# Substitutions in a minibinder against a bacterial DUF6985 domain-containing protein

Target sequence: MIDPILGEIVFSSSVGWAGVYSYPFLGKDVTVPMELGGDEGEPVDPIQREAVRLYTEHKIDLSNQADDAIFAYYNERLPELRAQFGDSADTLMPVLADKSSLAQLVTPTAFFVREPVVSDDRVIGLLSNCTWDPSHGLAVKLVNEKIVEVGPQDIVL

Starting binder sequence: GEEEIERNLYELKKLAKYISIFLGQLDERLKAQGIVGIVDELREFAGREIERAVEIVRKGEEPIEDIGEKVNDEVRKEIHKLV

Predicted starting complex, target first:
Amino acid sequence: MIDPILGEIVFSSSVGWAGVYSYPFLGKDVTVPMELGGDEGEPVDPIQREAVRLYTEHKIDLSNQADDAIFAYYNERLPELRAQFGDSADTLMPVLADKSSLAQLVTPTAFFVREPVVSDDRVIGLLSNCTWDPSHGLAVKLVNEKIVEVGPQDIVL
Amino acid sequence: GEEEIERNLYELKKLAKYISIFLGQLDERLKAQGIVGIVDELREFAGREIERAVEIVRKGEEPIEDIGEKVNDEVRKEIHKLV
């Protein structure tokens, strides 16, 4: 189906409603699956549609803030995780001179738009794979167009 | 009242579907790394948390927001324990 805000969306039993979304990541546009969830017999919630609309309206600013947040998070965890990785540290978590070098370590994988189940908050997760935690991944969580957390992907629950 | 309880039970049904979809995506990521079985345990755990939440909703003594947040917190903790 085609939605004026969400574009073309299709349903699958594994992820619910899904589309595509493009946003700048470290100065370059990426295109990823947009994950909306839900059920085949139910329309996408207006709160989810509004979350996407507002992110799109402020896309450059929010995406730049997300890049900065990832870099800050990376540097906060760097000493502990490098010690844990030992000989693998220079591969998995090198010391980075600048933010743009995160592109070698972090790969965006999804634009997650949470269903408003127990609250009416607009929640978006910028989901990524990252070299230092392939099992938990990485997420930037936004609530009502504010970055509130960077961490493993389960923070978007 | 009883209408509020039924509305809150519907909210829990939505939460259960949301958690199930999230766990399915986690399973795909873990299977790509050759890890199997963990998400089955997480689904069973989440099912028990939802059953407990249903009983709490039926008592009508707590806000649905608090009940749902507790379910999410327990599922997040279990993910970190097992993954």

All structures and binding effects described here are computed predictions rather than measurements.

## K17->R and Q25->K

Against the target, the mutant carrying K17->R and Q25->K is predicted to perform far better than the starting design. On binder helix 1, R17 keeps the salt bridge to target D39 and adds one to target E115. K25 turns a hydrogen bond with target E35 into a salt bridge. Both plausibly suit this acidic surface, though their contributions cannot be separated. The mutant becomes the reference, the design on which further substitutions are made and judged.

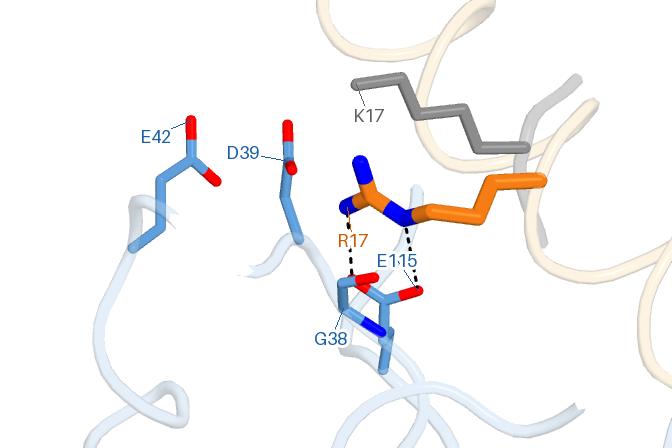
K17->R near target G38, D39, E42 and E115, with the old side chain gray, the new one orange and target residues blue. These views use one predicted model apiece and draw its polar contacts as dashes; the discussion ignores those that don't recur across predictions.

## I21->L and H80->R

In predicted binding, I21->L with H80->R is neither a gain nor a loss. L21 still rests against target V15 and also reaches target G37. On helix 3, R80 replaces a hydrogen bond to target D154 with a salt bridge but leaves target H136 and P152. Binder R76 loses its own bridge to that aspartate, so the changes may cancel. The reference stays.

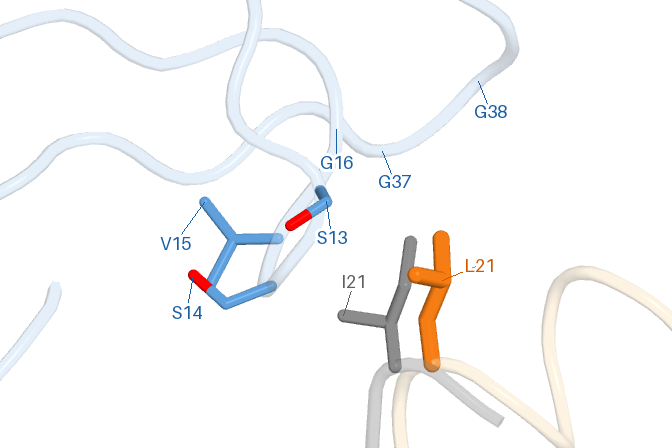
I21->L beside target V15 and G37.

## F22->E and V83->Y

Modelled binding under F22->E and V83->Y is severely impaired. In the reference, F22 lies against target Q153, D154, V156 and L157, and the C-terminal V83 meets target H136. The mutant cannot be placed reliably. A carboxylate probably fits poorly beside an aspartate and hydrophobic side chains, but the bulky tyrosine may share the blame.

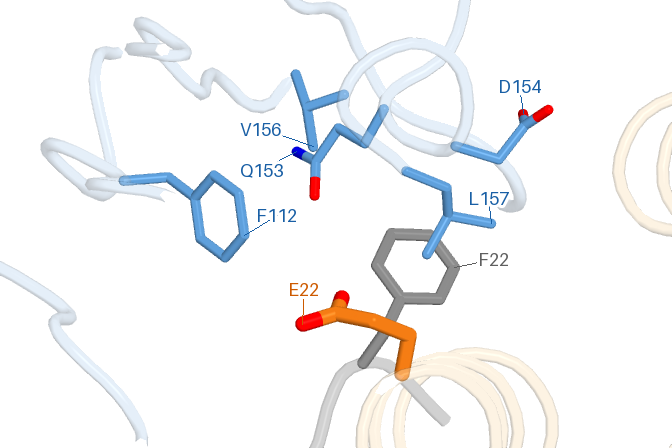
F22->E among target Q153, D154, V156 and L157.

## K25->N and R29->Y

The mutant with K25->N and R29->Y is expected to be a far worse binder than the reference. Its position on the target is uncertain, leaving only the old contacts to interpret. Asparagine cannot reproduce the salt bridge from K25 to target E35, and tyrosine may not replace the hydrogen bond from R29 to the backbone of target S135.

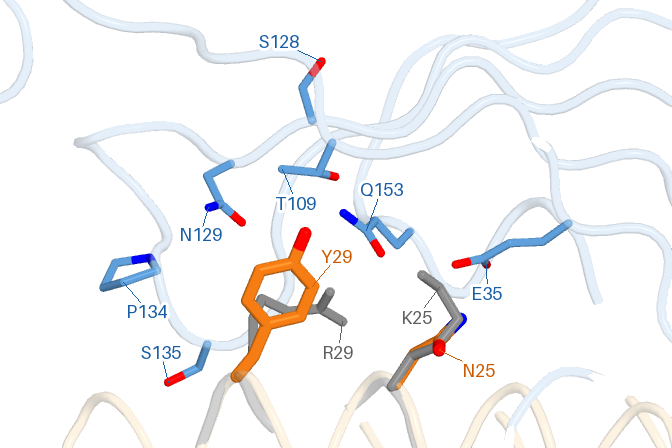
K25->N and R29->Y laid onto the reference pose, near target E35, S135 and Q153.

## Q33->I and V83->N

The computed outcome for Q33->I with V83->N is a wash. I33 gives up hydrogen bonds to target P134 and S135 but sits against both, while N83 only grazes target H136. Packing may compensate for the lost polar contacts. Neither substitution is kept.

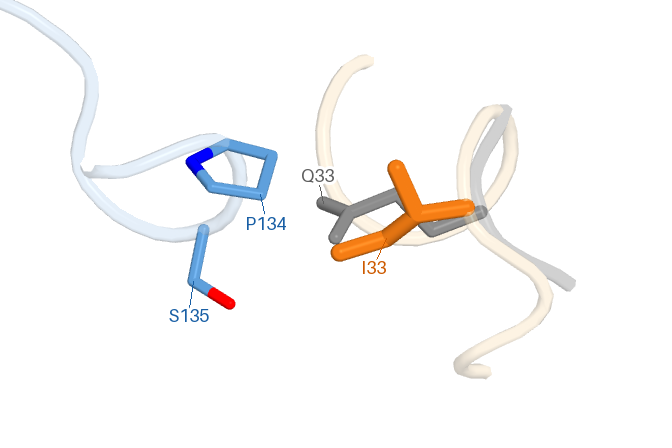
Q33->I beside target P134 and S135.

## E65->L and I79->N

Once E65->L and I79->N are introduced on helix 3, the binder is predicted to become much weaker, with no dependable bound arrangement. In the reference, E65 contacts target V118, and I79 only skims target H136, D154 and L157. These modest contacts do not explain so large a loss; a polar residue at 79 might disturb the binder's own packing.

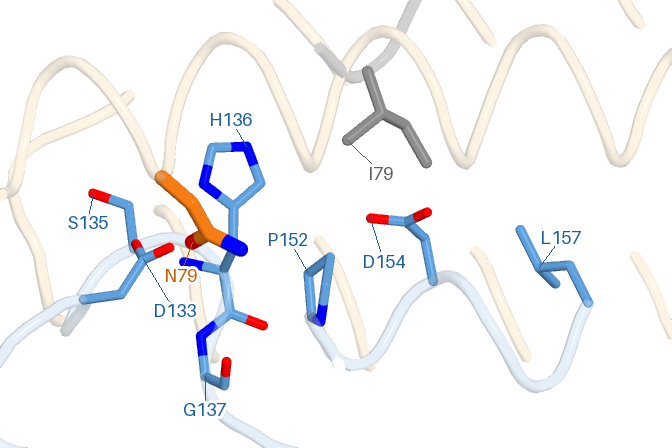
I79->N laid onto the reference pose, near target H136, D154 and L157.

## E11->W and H80->L

The form with E11->W and H80->L performs far worse than the reference in the prediction. W11 leans on target V117 but loses the hydrogen bond to the backbone of target V118. L80 loses its hydrogen bond to target D154 and nearly all packing. Each substitution removes a polar contact, and either could account for the decline.

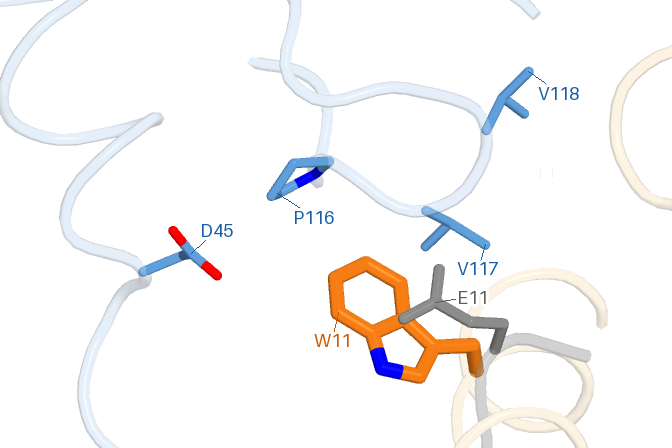
E11->W beside target P116, V117 and V118.

## F22->V and N72->I

In terms of predicted binding, F22->V with N72->I is an improvement over the reference. V22 keeps contact with target D154 and L157 while letting go of target Q153 and V156. On helix 3, I72 offers target L157 a hydrophobic partner in place of an amide. Aliphatic side chains may fit this leucine better, although neither substitution is tested alone. Both enter the reference.

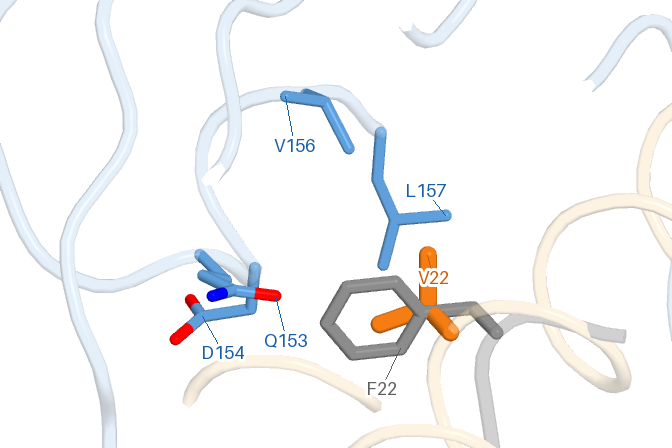
F22->V among target Q153, D154, V156 and L157.

## R17->M and R29->P

Under R17->M and R29->P, computed binding is greatly impaired. Neutral M17 forfeits the salt bridges to target D39, E42 and E115. P29 touches target S135 but lacks the arginine's hydrogen bonds to that residue's backbone and to target Q153. Proline may also distort helix 1.

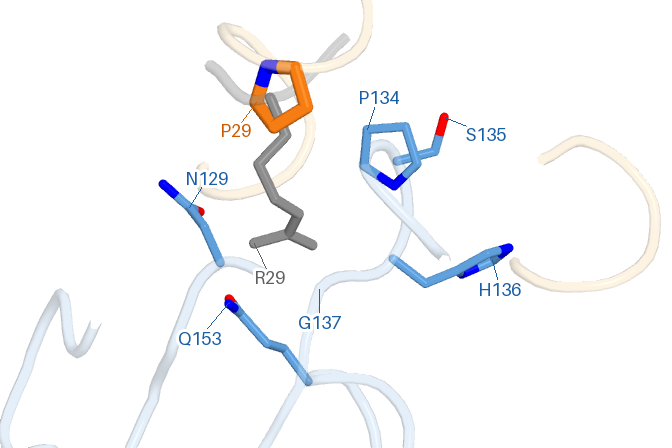
R29->P near target S135, H136 and Q153.

## Y10->H and H80->E

The mutant with Y10->H and H80->E is modelled as a worse binder than the reference. On helix 1, the shorter H10 loses the hydrogen bond to target E42. E80 makes no lasting contact where histidine engaged target H136, P152 and D154. Either loss could matter.

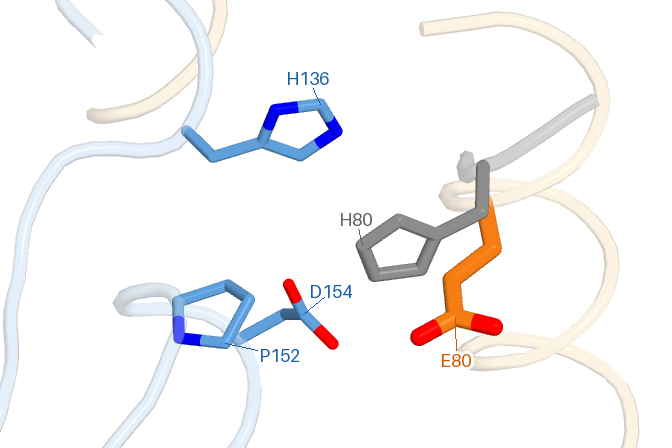
H80->E near target H136, P152 and D154.

## L30->Q

For L30->Q, the predicted outcome against the reference is a large loss. Leucine, late in helix 1, rests on target S135, which glutamine hardly reaches. Neighbouring binder R29 shifts its hydrogen bonding from target S135 to target S128, N129 and P134, and binder I21 leaves target V15. The leucine may therefore help seat the whole helix.

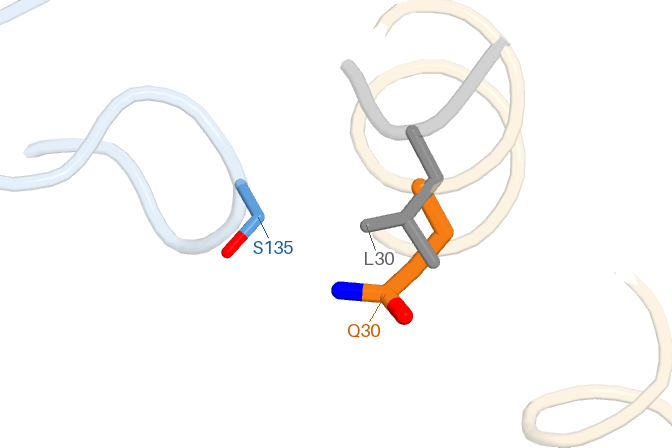
L30->Q beside target S135.

## I19->L

With I19->L in place on helix 1, the binder is expected to become weaker. L19 makes fuller contact with target L157 than isoleucine does, while binder R76 shifts its packing from target D154 to target L157. The contacts give no clear reason for the decline.

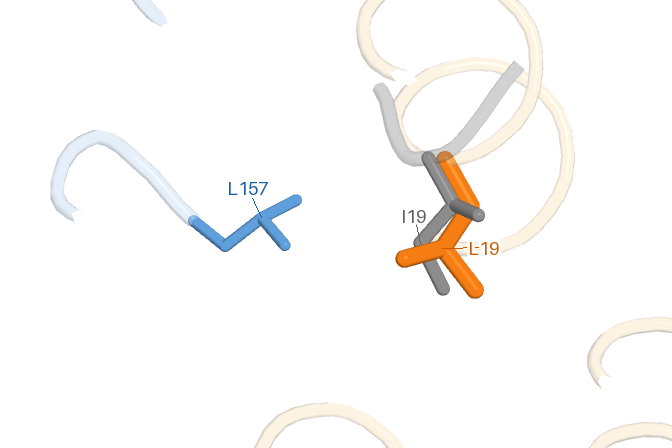
I19->L beside target L157.

## H80->E

Against the target, the H80->E form is predicted to perform worse than the reference. Histidine lies against target H136 and P152 and hydrogen-bonds to target D154. Glutamate gives up these contacts and brings a negative charge close to the aspartate, so repulsion probably contributes. This substitution is thus unfavorable even without Y10->H.

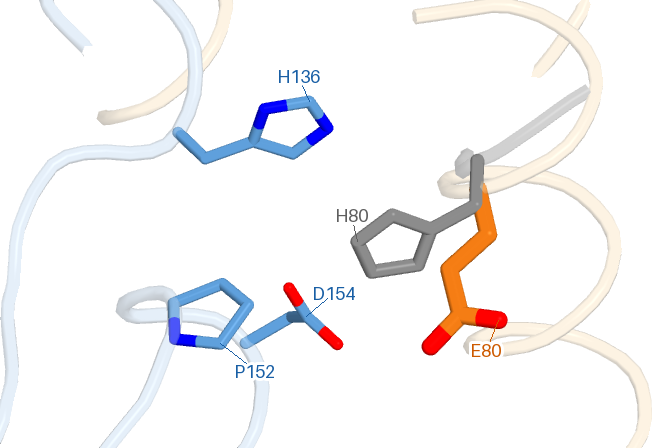
H80->E with target H136, P152 and D154.

## Q33->S and V83->L

In modelled binding, Q33->S with V83->L is a long step backward. S33 loses the contacts with target P134 and S135, and L83 only brushes target H136. The earlier I33 and N83 mutant also loosened the latter contact without a penalty, which suggests, without proving, that the short serine is the greater problem.

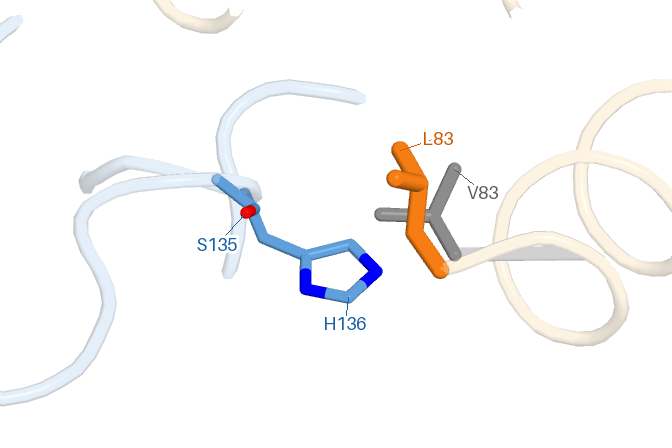
V83->L near target S135 and H136.

## R17->P and I21->L

Predicted binding under R17->P and I21->L is impaired. P17 abandons the salt bridges to target D39, E42 and E115 and may strain helix 1. L21 keeps target V15 and adds target F112. Since leucine was tolerated alongside H80->R, the proline is the likelier cause.

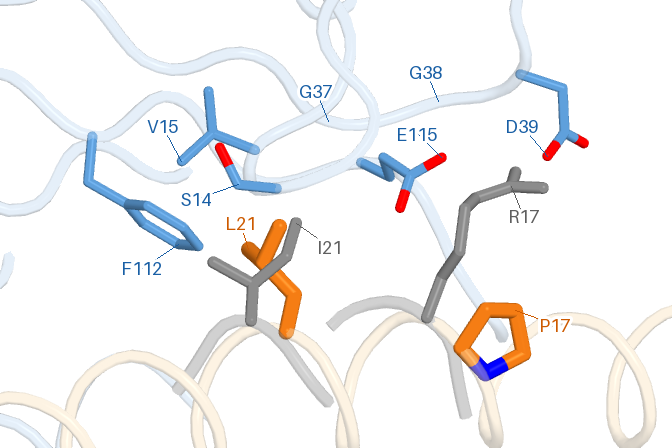
I21->L and R17->P near target V15, D39, F112 and E115.

## K14->R and R76->Y

The mutant with K14->R and R76->Y is computed to be a much worse binder than the reference. R14 gains salt bridges to target D45 and E115 but drops the hydrogen bond to the backbone of target P116. Y76 stays against target D154 and I155, yet cannot pair with the aspartate's charge. The new bridges apparently fail to make up for what is lost.

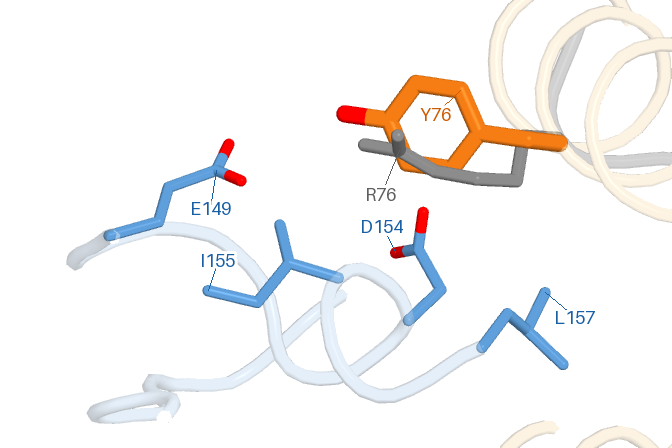
R76->Y near target D154, I155 and L157.

## K14->Q and I21->L

The expected result of K14->Q with I21->L is a loss relative to the reference. Q14 gives up the packing against target E115 and the backbone hydrogen bond to target P116, while L21 again meets target V15 and F112. Both replacements of K14 lose that hydrogen bond, hinting that it matters, though neither is tested alone.

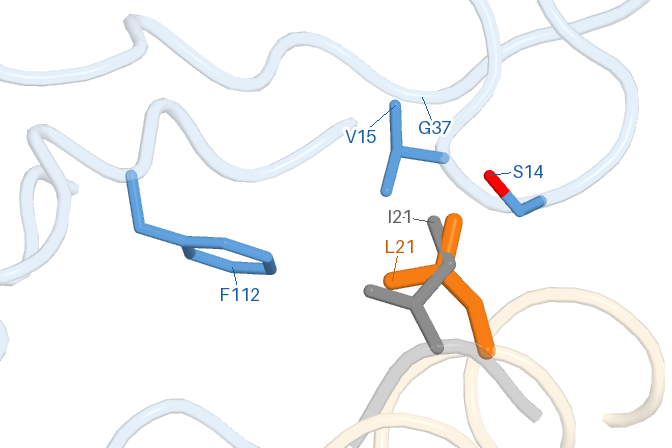
I21->L near target V15, G37 and F112.

## L26->F and I72->M

Once L26->F and I72->M are introduced, predicted binding weakens. On helix 1, F26 reaches target H136, Q153 and D154, where leucine made hardly any target contact, and M72 remains on target L157. Binder H80 loses contact with target H136, so the ring may crowd a site that is already well served.

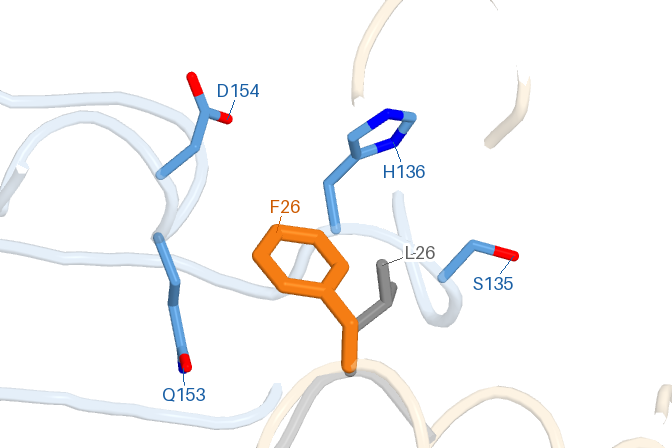
L26->F near target S135, H136, Q153 and D154.

## Y18->L

The Y18->L form is predicted to perform better than the reference. In the middle of helix 1, tyrosine hydrogen-bonds to target L36 and E115. Leucine gives up those bonds, stays against target F112 and R114, and gains target L157. A compact nonpolar side chain seems to suit this largely hydrophobic patch, even though binder R17 loses its bridge to target D39. The substitution is kept.

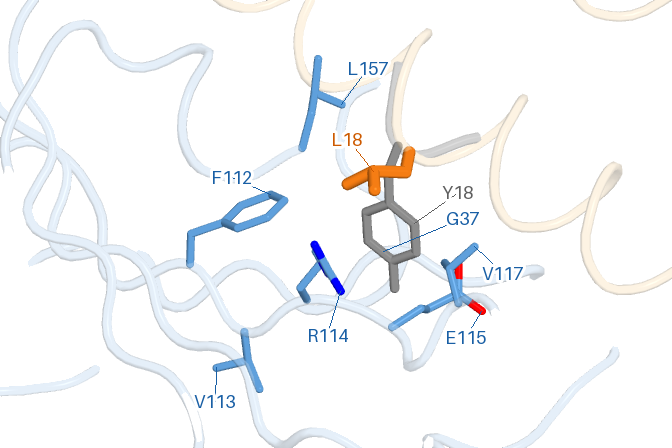
Y18->L among target F112, R114, E115 and L157.

## K17->R, Y18->L, F22->V, Q25->K and N72->I together

The best design of the series combines these substitutions and is predicted to bind far better than the start, with a confidently modelled interface.

Final binder sequence: GEEEIERNLYELKKLARLISIVLGKLDERLKAQGIVGIVDELREFAGREIERAVEIVRKGEEPIEDIGEKVIDEVRKEIHKLV

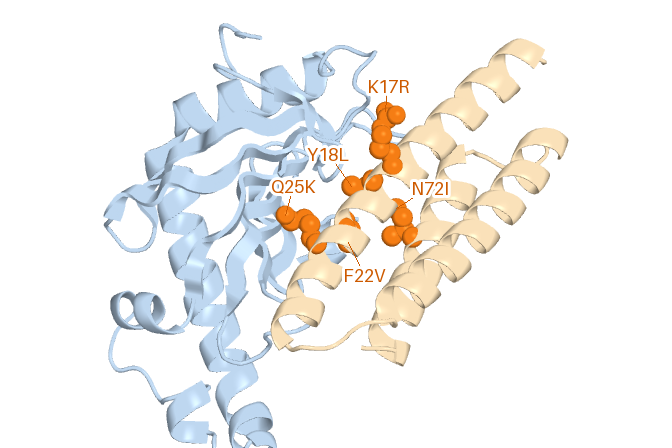
The final complex, with the target pale blue, the binder pale orange and side chains that differ from the start as orange spheres.

## What this target wants from a binder

The predictions favor long, positively charged side chains opposite the target's acidic residues: binder R17 at target E42 and E115, binder K25 at target E35, and binder R76 at target D154. They also favor keeping binder K14, R29 and H80, which hydrogen-bond to target P116, S135 and D154, respectively.

Around target L157, they favor aliphatic residues at binder positions 18, 22 and 72, with the clearest evidence for leucine at 18. Binder position 21 appears to accept isoleucine or leucine against target V15, whereas position 19 does better with isoleucine. At the target loop containing P134 and S135, the preference is for binder L30 and a residue at 33 large enough to maintain contact.

The predictions argue directly against glutamate at binder position 80 and glutamine at 30. With less certainty, because the substitutions come in pairs, they also disfavor proline in helix 1, an acid at 22, bulky aromatics at 11 or 26, asparagine at 79, and removal of the positive charges that face the target.